The binder covered a largely hydrophobic face of the sporulation and cell division protein SsgA from Cellulomonas, made of strands and a short helical stretch, with an arginine at one edge and several aspartates at another.

Target sequence: MSETGATPVLTSADCVLVRTSATVATTVHREGAHLVVHFLQPGGVTRWMWPCEVVAAALRHPGTVSGDDAVHVVADPDTADLVVTLDGAEGSVLLAVPGDAVRTALSR

Starting binder, a nanobody of 116 residues: QVQLQESGGGLVQAGGSLRLSCAASGNTFHIRFMGWYRQAPGKEREFVAGIRLRLTDYADSVKGRFTISRDNAKNTVYLQMNSLKPEDTAVYYCAAYDSDTKAFYWGQGTQVTVSS

This is the structural model for those sequences.
């Protein structure tokens, strides 16, 4: 969507999607104050925007839920994972994102 | 090497309640997600409810009627099922995700039958 220049550097990960009891291929990159997350599924790509400050707050305080109306995040204190609920047009979903992928995206 | 044991299934009249339990044993240190799925005769297995770190998700068909909870000290997940309907009749399976092996593990299932 950005017309301002360089191709974004995408970080790849596999996210656990509880509804399907499976993993989903995922890319994460930063655009300004948001992390752009794409879930790559056979039927198409689902795109989410997560405020960087919500994610960063969760990482600073493992075990504490951070979020807004659309996104709730908690960093698992025993793993590197972020546990996320997304409240979208088709309801909510529960997933886990590897924290290393998120930290890398935040640093760019 | 994770074993899941469901309990609490049975026969109940429509409008009634049941509480399912699923205890995880064995190498449970890496068990993170736990949840419930169900399969009715002639249908594919479907998601019911899931939980990790107090965040929960529910299938639309059970929202407001079913509640998932977890006792982390016991590695046990519960499904409180209220206002049961005949269409809730199914074998209910407990599942857990092991973050080390990156695999889902499944229990043998417990039958829930809701009579009209």
């Amino acid at each position: 969507m950005s017309e301002t220049g360089a191709t974004p550097v995408l970080t790849s990960a596999d996210c656990v999607l509880v509804r399907t009891s499976a993993t989903v291929a995922t890319t994460v990159h930063r655009e300004g104050a948001h992390l752009v997350v794409h879930f790559l599924q056979p039927g198409g790509v689902t795109r989410w925007m997560w405020p960087c400050e919500v994610v960063a707050a969760a990482l600073r305080h493992p075990g504490t839920v951070s979020g807004d109306d659309a996104v709730h995040v908690v960093a698992d204190p025993d793993t590197a994972d972020l546990v996320v609920t997304l409240d979208g047009a088709e309801g909510s979903v529960l997933l886990a994102v590897p924290g290393d992928a998120v930290r890398t995206a935040l640093s760019r | 090497q994770v074993q899941l044991q469901e309990s609490g299934g049975g026969l109940v009249q429509a409008g009634g309640s049941l509480r399912l339990s699923c205890a995880a044993s064995g190498n449970t240190f890496h068990i993170r997600f736990m949840g419930w799925y169900r399969q009715a005769p002639g249908k594919e297995r479907e998601f019911v409810a899931g939980i990790r770190l107090r965040l929960t998700d529910y299938a639309d068909s059970v929202k407001g009627r079913f509640t998932i909870s977890r006792d982390n000290a016991k590695n046990t997940v519960y499904l409180q099922m209220n206002s049961l309907k005949p269409e809730d009749t199914a074998v209910y399976y407990c599942a857990a995700y092991d973050s080390d092996t990156k695999a889902f593990y499944w229990g043998q299932g417990t039958q829930v039958t809701v009579s009209s």

All structures and effects here were predicted by a model, and none was checked by experiment. Numbering runs sequentially along each chain, with no antibody scheme. Mutations were always in the binder, and each mutant was built on and compared with the reference, the best design up to that point.

When D57N was applied in CDR2, predicted binding went down. D57 had formed a salt bridge with target R19, hydrogen-bonded to S92 and the L94 backbone, and rested against V93. With asparagine, the binder could not be placed reliably. The two side chains are similar in shape, so the negative charge probably mattered. The starting design remained the reference.

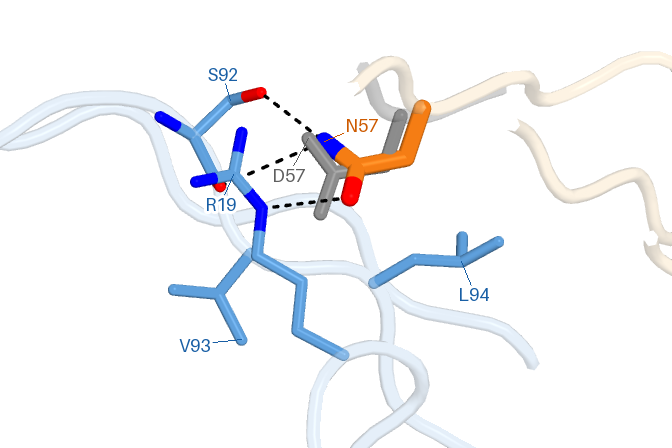
D57N near target R19, S92, V93 and L94, with the old side chain gray, the new one orange and target residues blue. In every panel, a dashed line is a polar contact in that particular model; some don't hold up in repeat predictions, and the text doesn't count them.

The thing to know about D100L with F104W, both in CDR3, was that they strengthened the modelled interaction. Position 100 stayed clear of the target. F104 had touched target V16, S21 and A22; tryptophan exchanged A22 for V18 and hydrogen-bonded to the S21 backbone through its ring NH. This plausibly outweighed polar contacts lost by binder R52 and D57, though neither mutation was isolated. The pair became part of the reference.

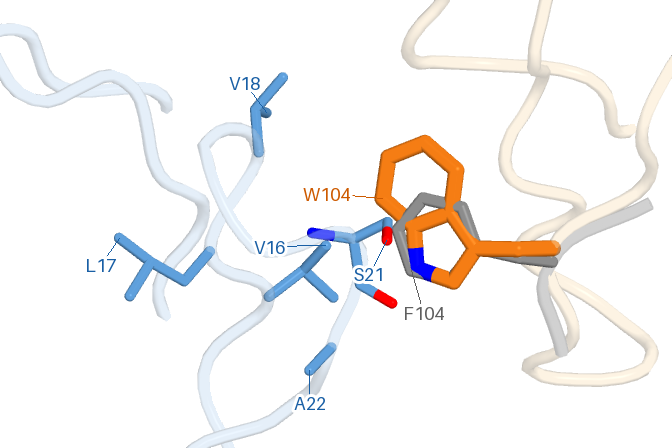
F104W beside target V16, V18, S21 and A22.

Against the reference, R52Y in CDR2 with Y97W in CDR3 left predicted binding about the same. Tyrosine replaced the salt bridge to target D76 with a hydrogen bond, kept V83 and reached A96. Position 97 touched target V16 either way. Binder R32 gained a salt bridge to target D78 while binder F33 lost hydrophobic contacts, so the changes may have cancelled. Neither mutation was kept.

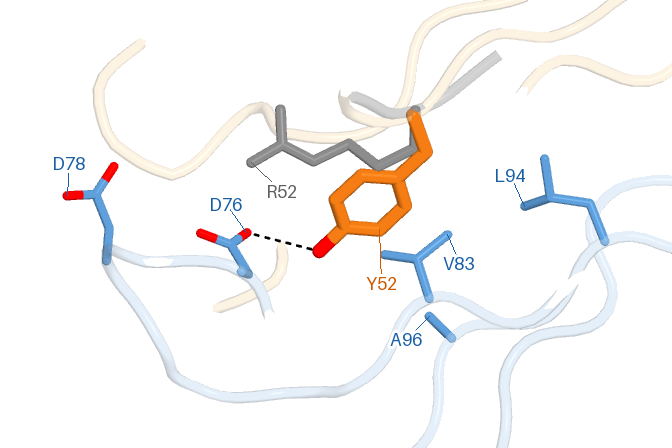
R52Y among target D76, V83, L94 and A96.

With R52M alone, predicted binding went up. Methionine gave up the salt bridge to target D76 but lay across V83, L94, L95 and A96, while binder R32 engaged target D76 and D78. A flexible nonpolar chain apparently suited this hydrophobic patch, with a neighbor serving the acidic edge. R52M was carried forward.

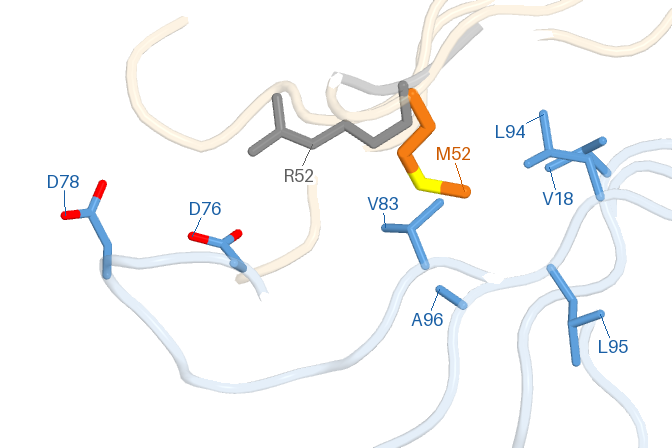
R52M with target D76, V83, L94, L95 and A96.

L55Y with T56S, both in CDR2, greatly weakened the modelled interaction. L55 had nestled among target V65, H72, V74, V83, V84 and T85, whereas T56 only grazed T85. The mutant had no dependable binding pose. Tyrosine may have been too large for the leucine's site, although the serine could have contributed. Both were dropped.

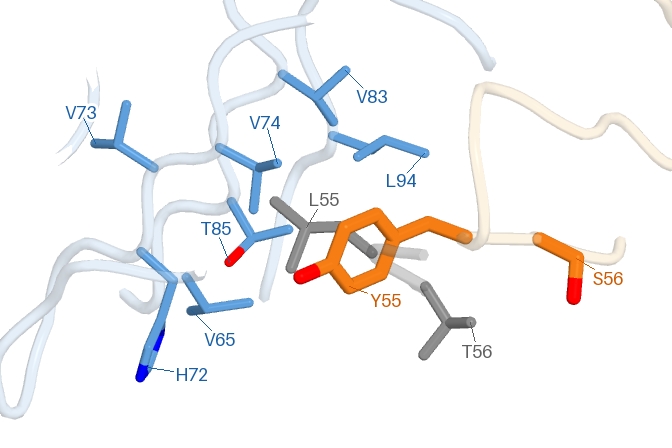
L55Y and T56S near target V65, H72, V74, V83 and T85.

Compared with the reference, L55D was predicted to make a far poorer binder. Aspartate hydrogen-bonded to target T85 and touched V83 and L94, but lost V65, H72, V74 and V84. Binder D57 also let go of target S92. A short, charged group probably could not replace leucine among these valines, and L55 stayed.

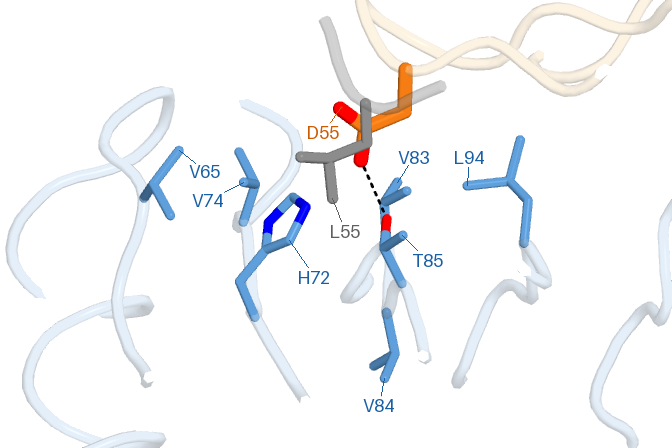
L55D amid target V65, H72, V74, V83 and T85.

When R32K in CDR1 and T56I in CDR2 were applied, predicted binding rose. Lysine preserved the arginine's salt bridges to target D76 and D78, and isoleucine, like threonine, only brushed T85. The contacts did not explain the gain. Both mutations entered the reference.

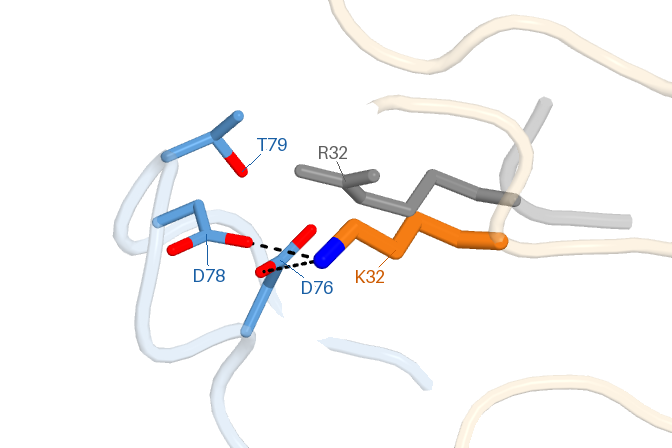
R32K facing target D76, D78 and T79.

The main point about L53H in CDR2 was that it sharply weakened the modelled interaction. Leucine had lain against target V74, D76 and V83. Histidine added a hydrogen bond to D76 but lost V74, suggesting that nonpolar coverage was worth more here than a polar bond. L53 was retained.

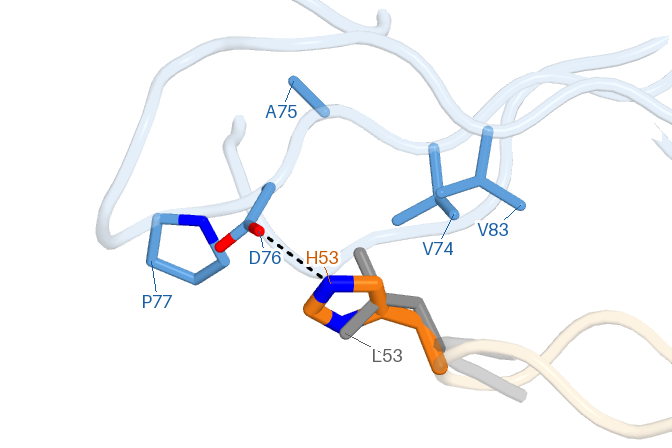
L53H beside target V74, D76 and V83.

Against the reference, S99R in CDR3 gave a poorer predicted binder. Serine had scarcely reached target D76 and T79. Arginine formed a salt bridge with target D81, but binder K102 lost its own bridge to that residue. The new charge seemed to displace an existing partner, though that exchange did not fully explain the decline. It was discarded.

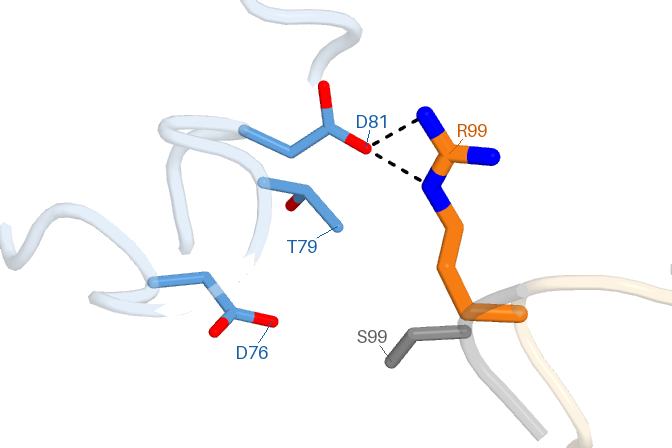
S99R near target D76, T79 and D81.

With K32R and the CDR3 mutation A103E, predicted binding stayed flat. Arginine bridged target D76 and D78 just as lysine had, and position 103 made no lasting contact. Either positive side chain appeared to suit the acidic edge. The reference was unchanged.

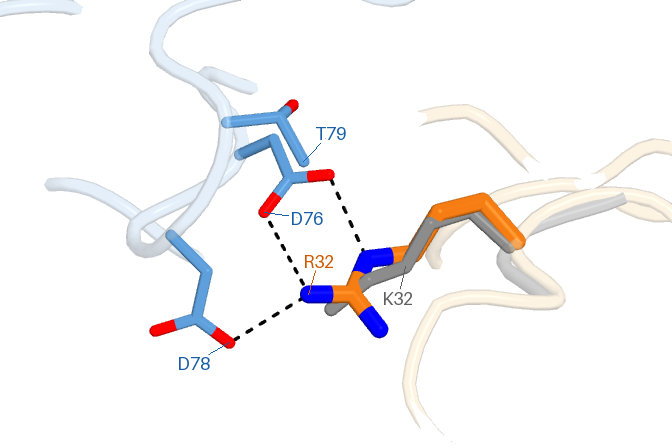
K32R opposite target D76, D78 and T79.

F33Q in CDR1 with L53F severely weakened the modelled interaction. F33 had covered target V18 and L94, and L53 had met V74, D76 and V83. No trustworthy complex emerged for the mutant. Lost hydrophobic surface at 33, extra bulk at 53, or both could have been responsible. Neither was adopted.

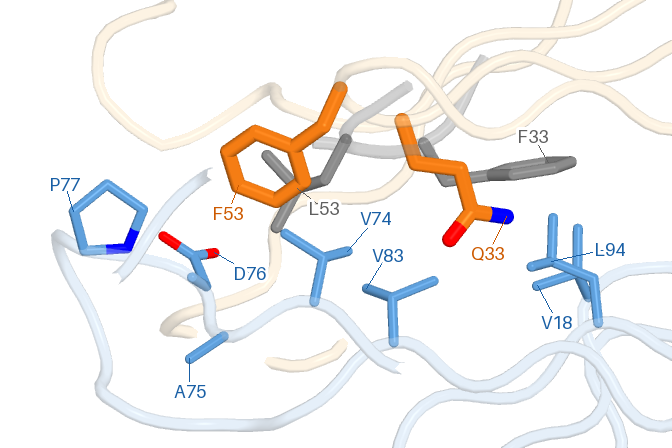
L53F and F33Q with target V18, V74, D76, V83 and L94.

Relative to the reference, A103E alone left predicted binding essentially unchanged and was not kept. Neither side chain engaged the target, although binder K102 lost its salt bridge to target D81, which therefore looked dispensable. Since adding K32R had also made little difference, T56I was the likelier source of the earlier gain from R32K with T56I.

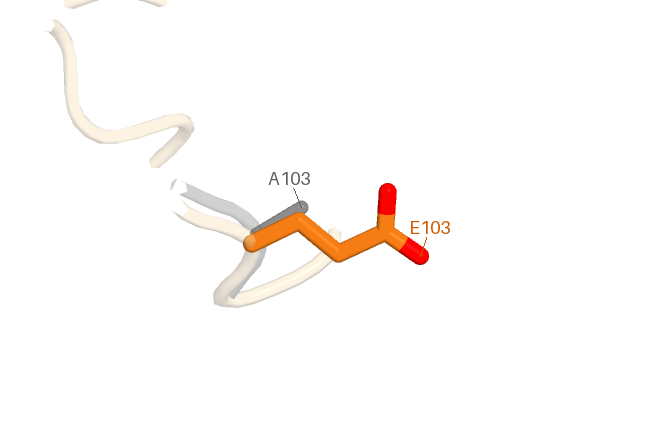
A103E, with no target residue close enough to be drawn.

When K32R and M52F were applied together, predicted binding held level. The salt bridges from position 32 persisted. Phenylalanine kept methionine's contacts with target V83, L94 and A96 and added V18, while binder F33 lost L94. The patch evidently accepted a ring, perhaps at its neighbor's expense. The reference stood.

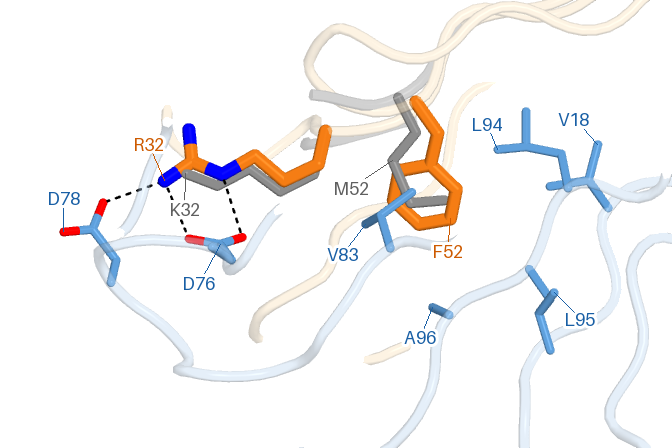
M52F and K32R with target V18, D76, D78, V83, L94 and A96.

What mattered about G50S with L53V, both in CDR2, was that they greatly weakened the modelled interaction. G50 had made only marginal contact with target L94, and the mutant could not be positioned with confidence. Serine may have crowded that spot, or valine may have been too short to span target V74, D76 and V83. Both were set aside.

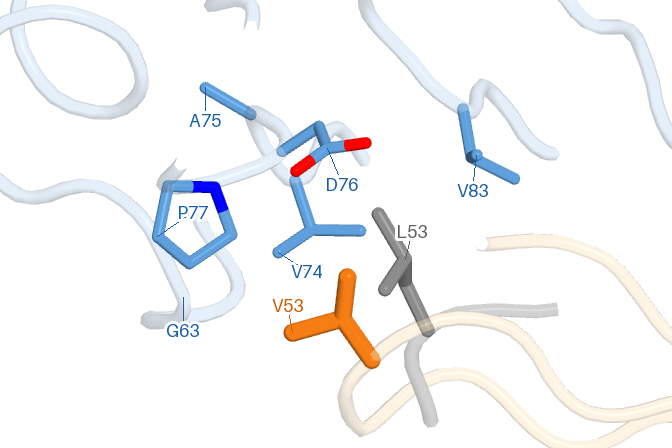
L53V near target V74, D76 and V83.

Against the reference, F29Y in CDR1 was predicted to leave the binder about as good. Phenylalanine had skimmed target D78; tyrosine rested against it and formed a hydrogen bond. Such a bond at the rim probably competed with water and added little. F29 stayed.

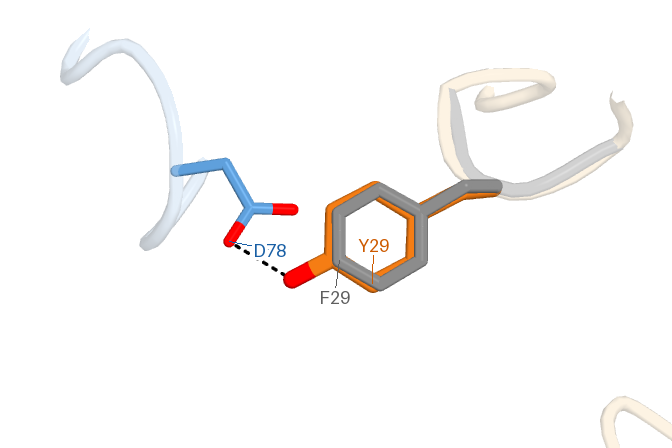
F29Y beside target D78.

With Y58D in CDR2 and W104L, predicted binding fell steeply. Position 58 lost its backbone hydrogen bond to target R19, despite the new complementary charge. Leucine at 104 kept target S21 but no longer reached V16. Binder framework residues Y37 and F47 also lost target V18, suggesting a wider shift that could not be assigned to either mutation. Neither was kept.

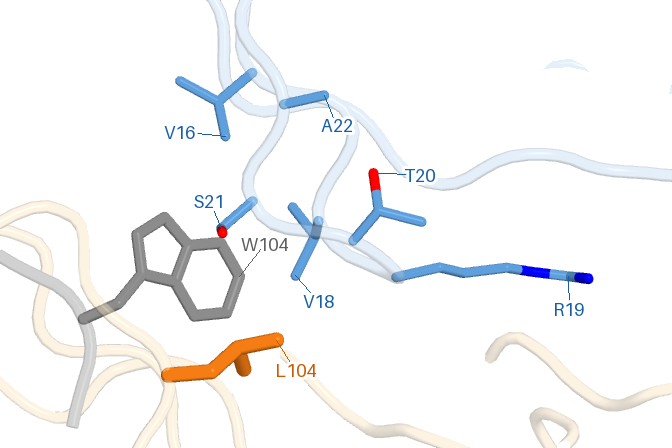
W104L near target V16, V18, R19 and S21.

G50A with K102G in CDR3 weakened the modelled interaction by a large margin. Alanine only grazed target V18 and L94, and glycine removed the salt bridge to D81. Binder F33, F47 and D57 lost contact with target L94, V18 and S92, respectively. That bridge had been lost harmlessly with A103E, so crowding at 50 or a more flexible CDR3 seemed the likelier cause. Both were dropped.

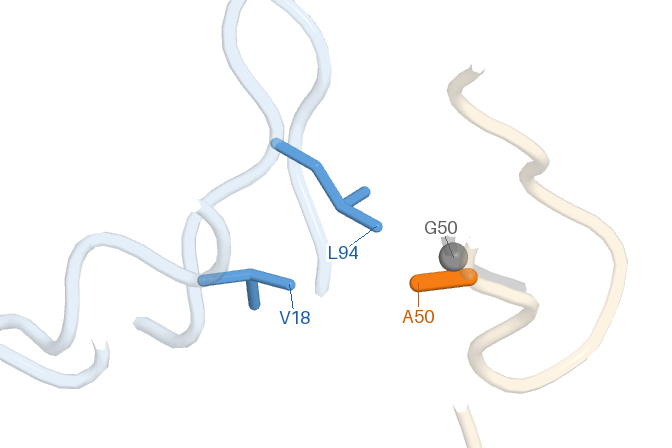
G50A next to target V18 and L94.

The best design overall carried R32K, R52M, T56I, D100L and F104W. It was predicted to bind far better than the starting nanobody, and its interface was modelled with confidence.

Final sequence: QVQLQESGGGLVQAGGSLRLSCAASGNTFHIKFMGWYRQAPGKEREFVAGIMLRLIDYADSVKGRFTISRDNAKNTVYLQMNSLKPEDTAVYYCAAYDSLTKAWYWGQGTQVTVSS

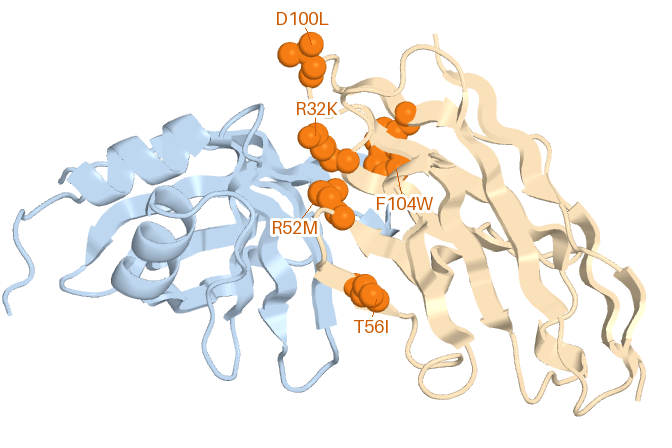
The final complex, with the target pale blue, the binder pale orange and side chains that differ from the start as orange spheres.

The predictions favored well-fitted nonpolar side chains over the target's strands: leucine at binder 55 among target V65, V74 and V83, leucine at 53 against V74 and V83, and methionine or phenylalanine at 52 over V83, L94 and A96. Binder F33 and F47 covered target V18, and W104 covered V16 and S21. W104 and I56 each appeared in a favorable pair, though neither was tested alone.

At the edges, the predictions favored aspartate at binder 57 opposite target R19, and lysine or arginine at 32 opposite D76 and D78. Extra polar contacts from binder 29 or 99 brought no predicted benefit. The changes to avoid were neutralizing D57 and placing polar or charged groups at 53 or 55. On the weaker evidence of paired mutations, the predictions also favored keeping the leucine size at those positions and leaving binder G50, F33 and Y58 intact.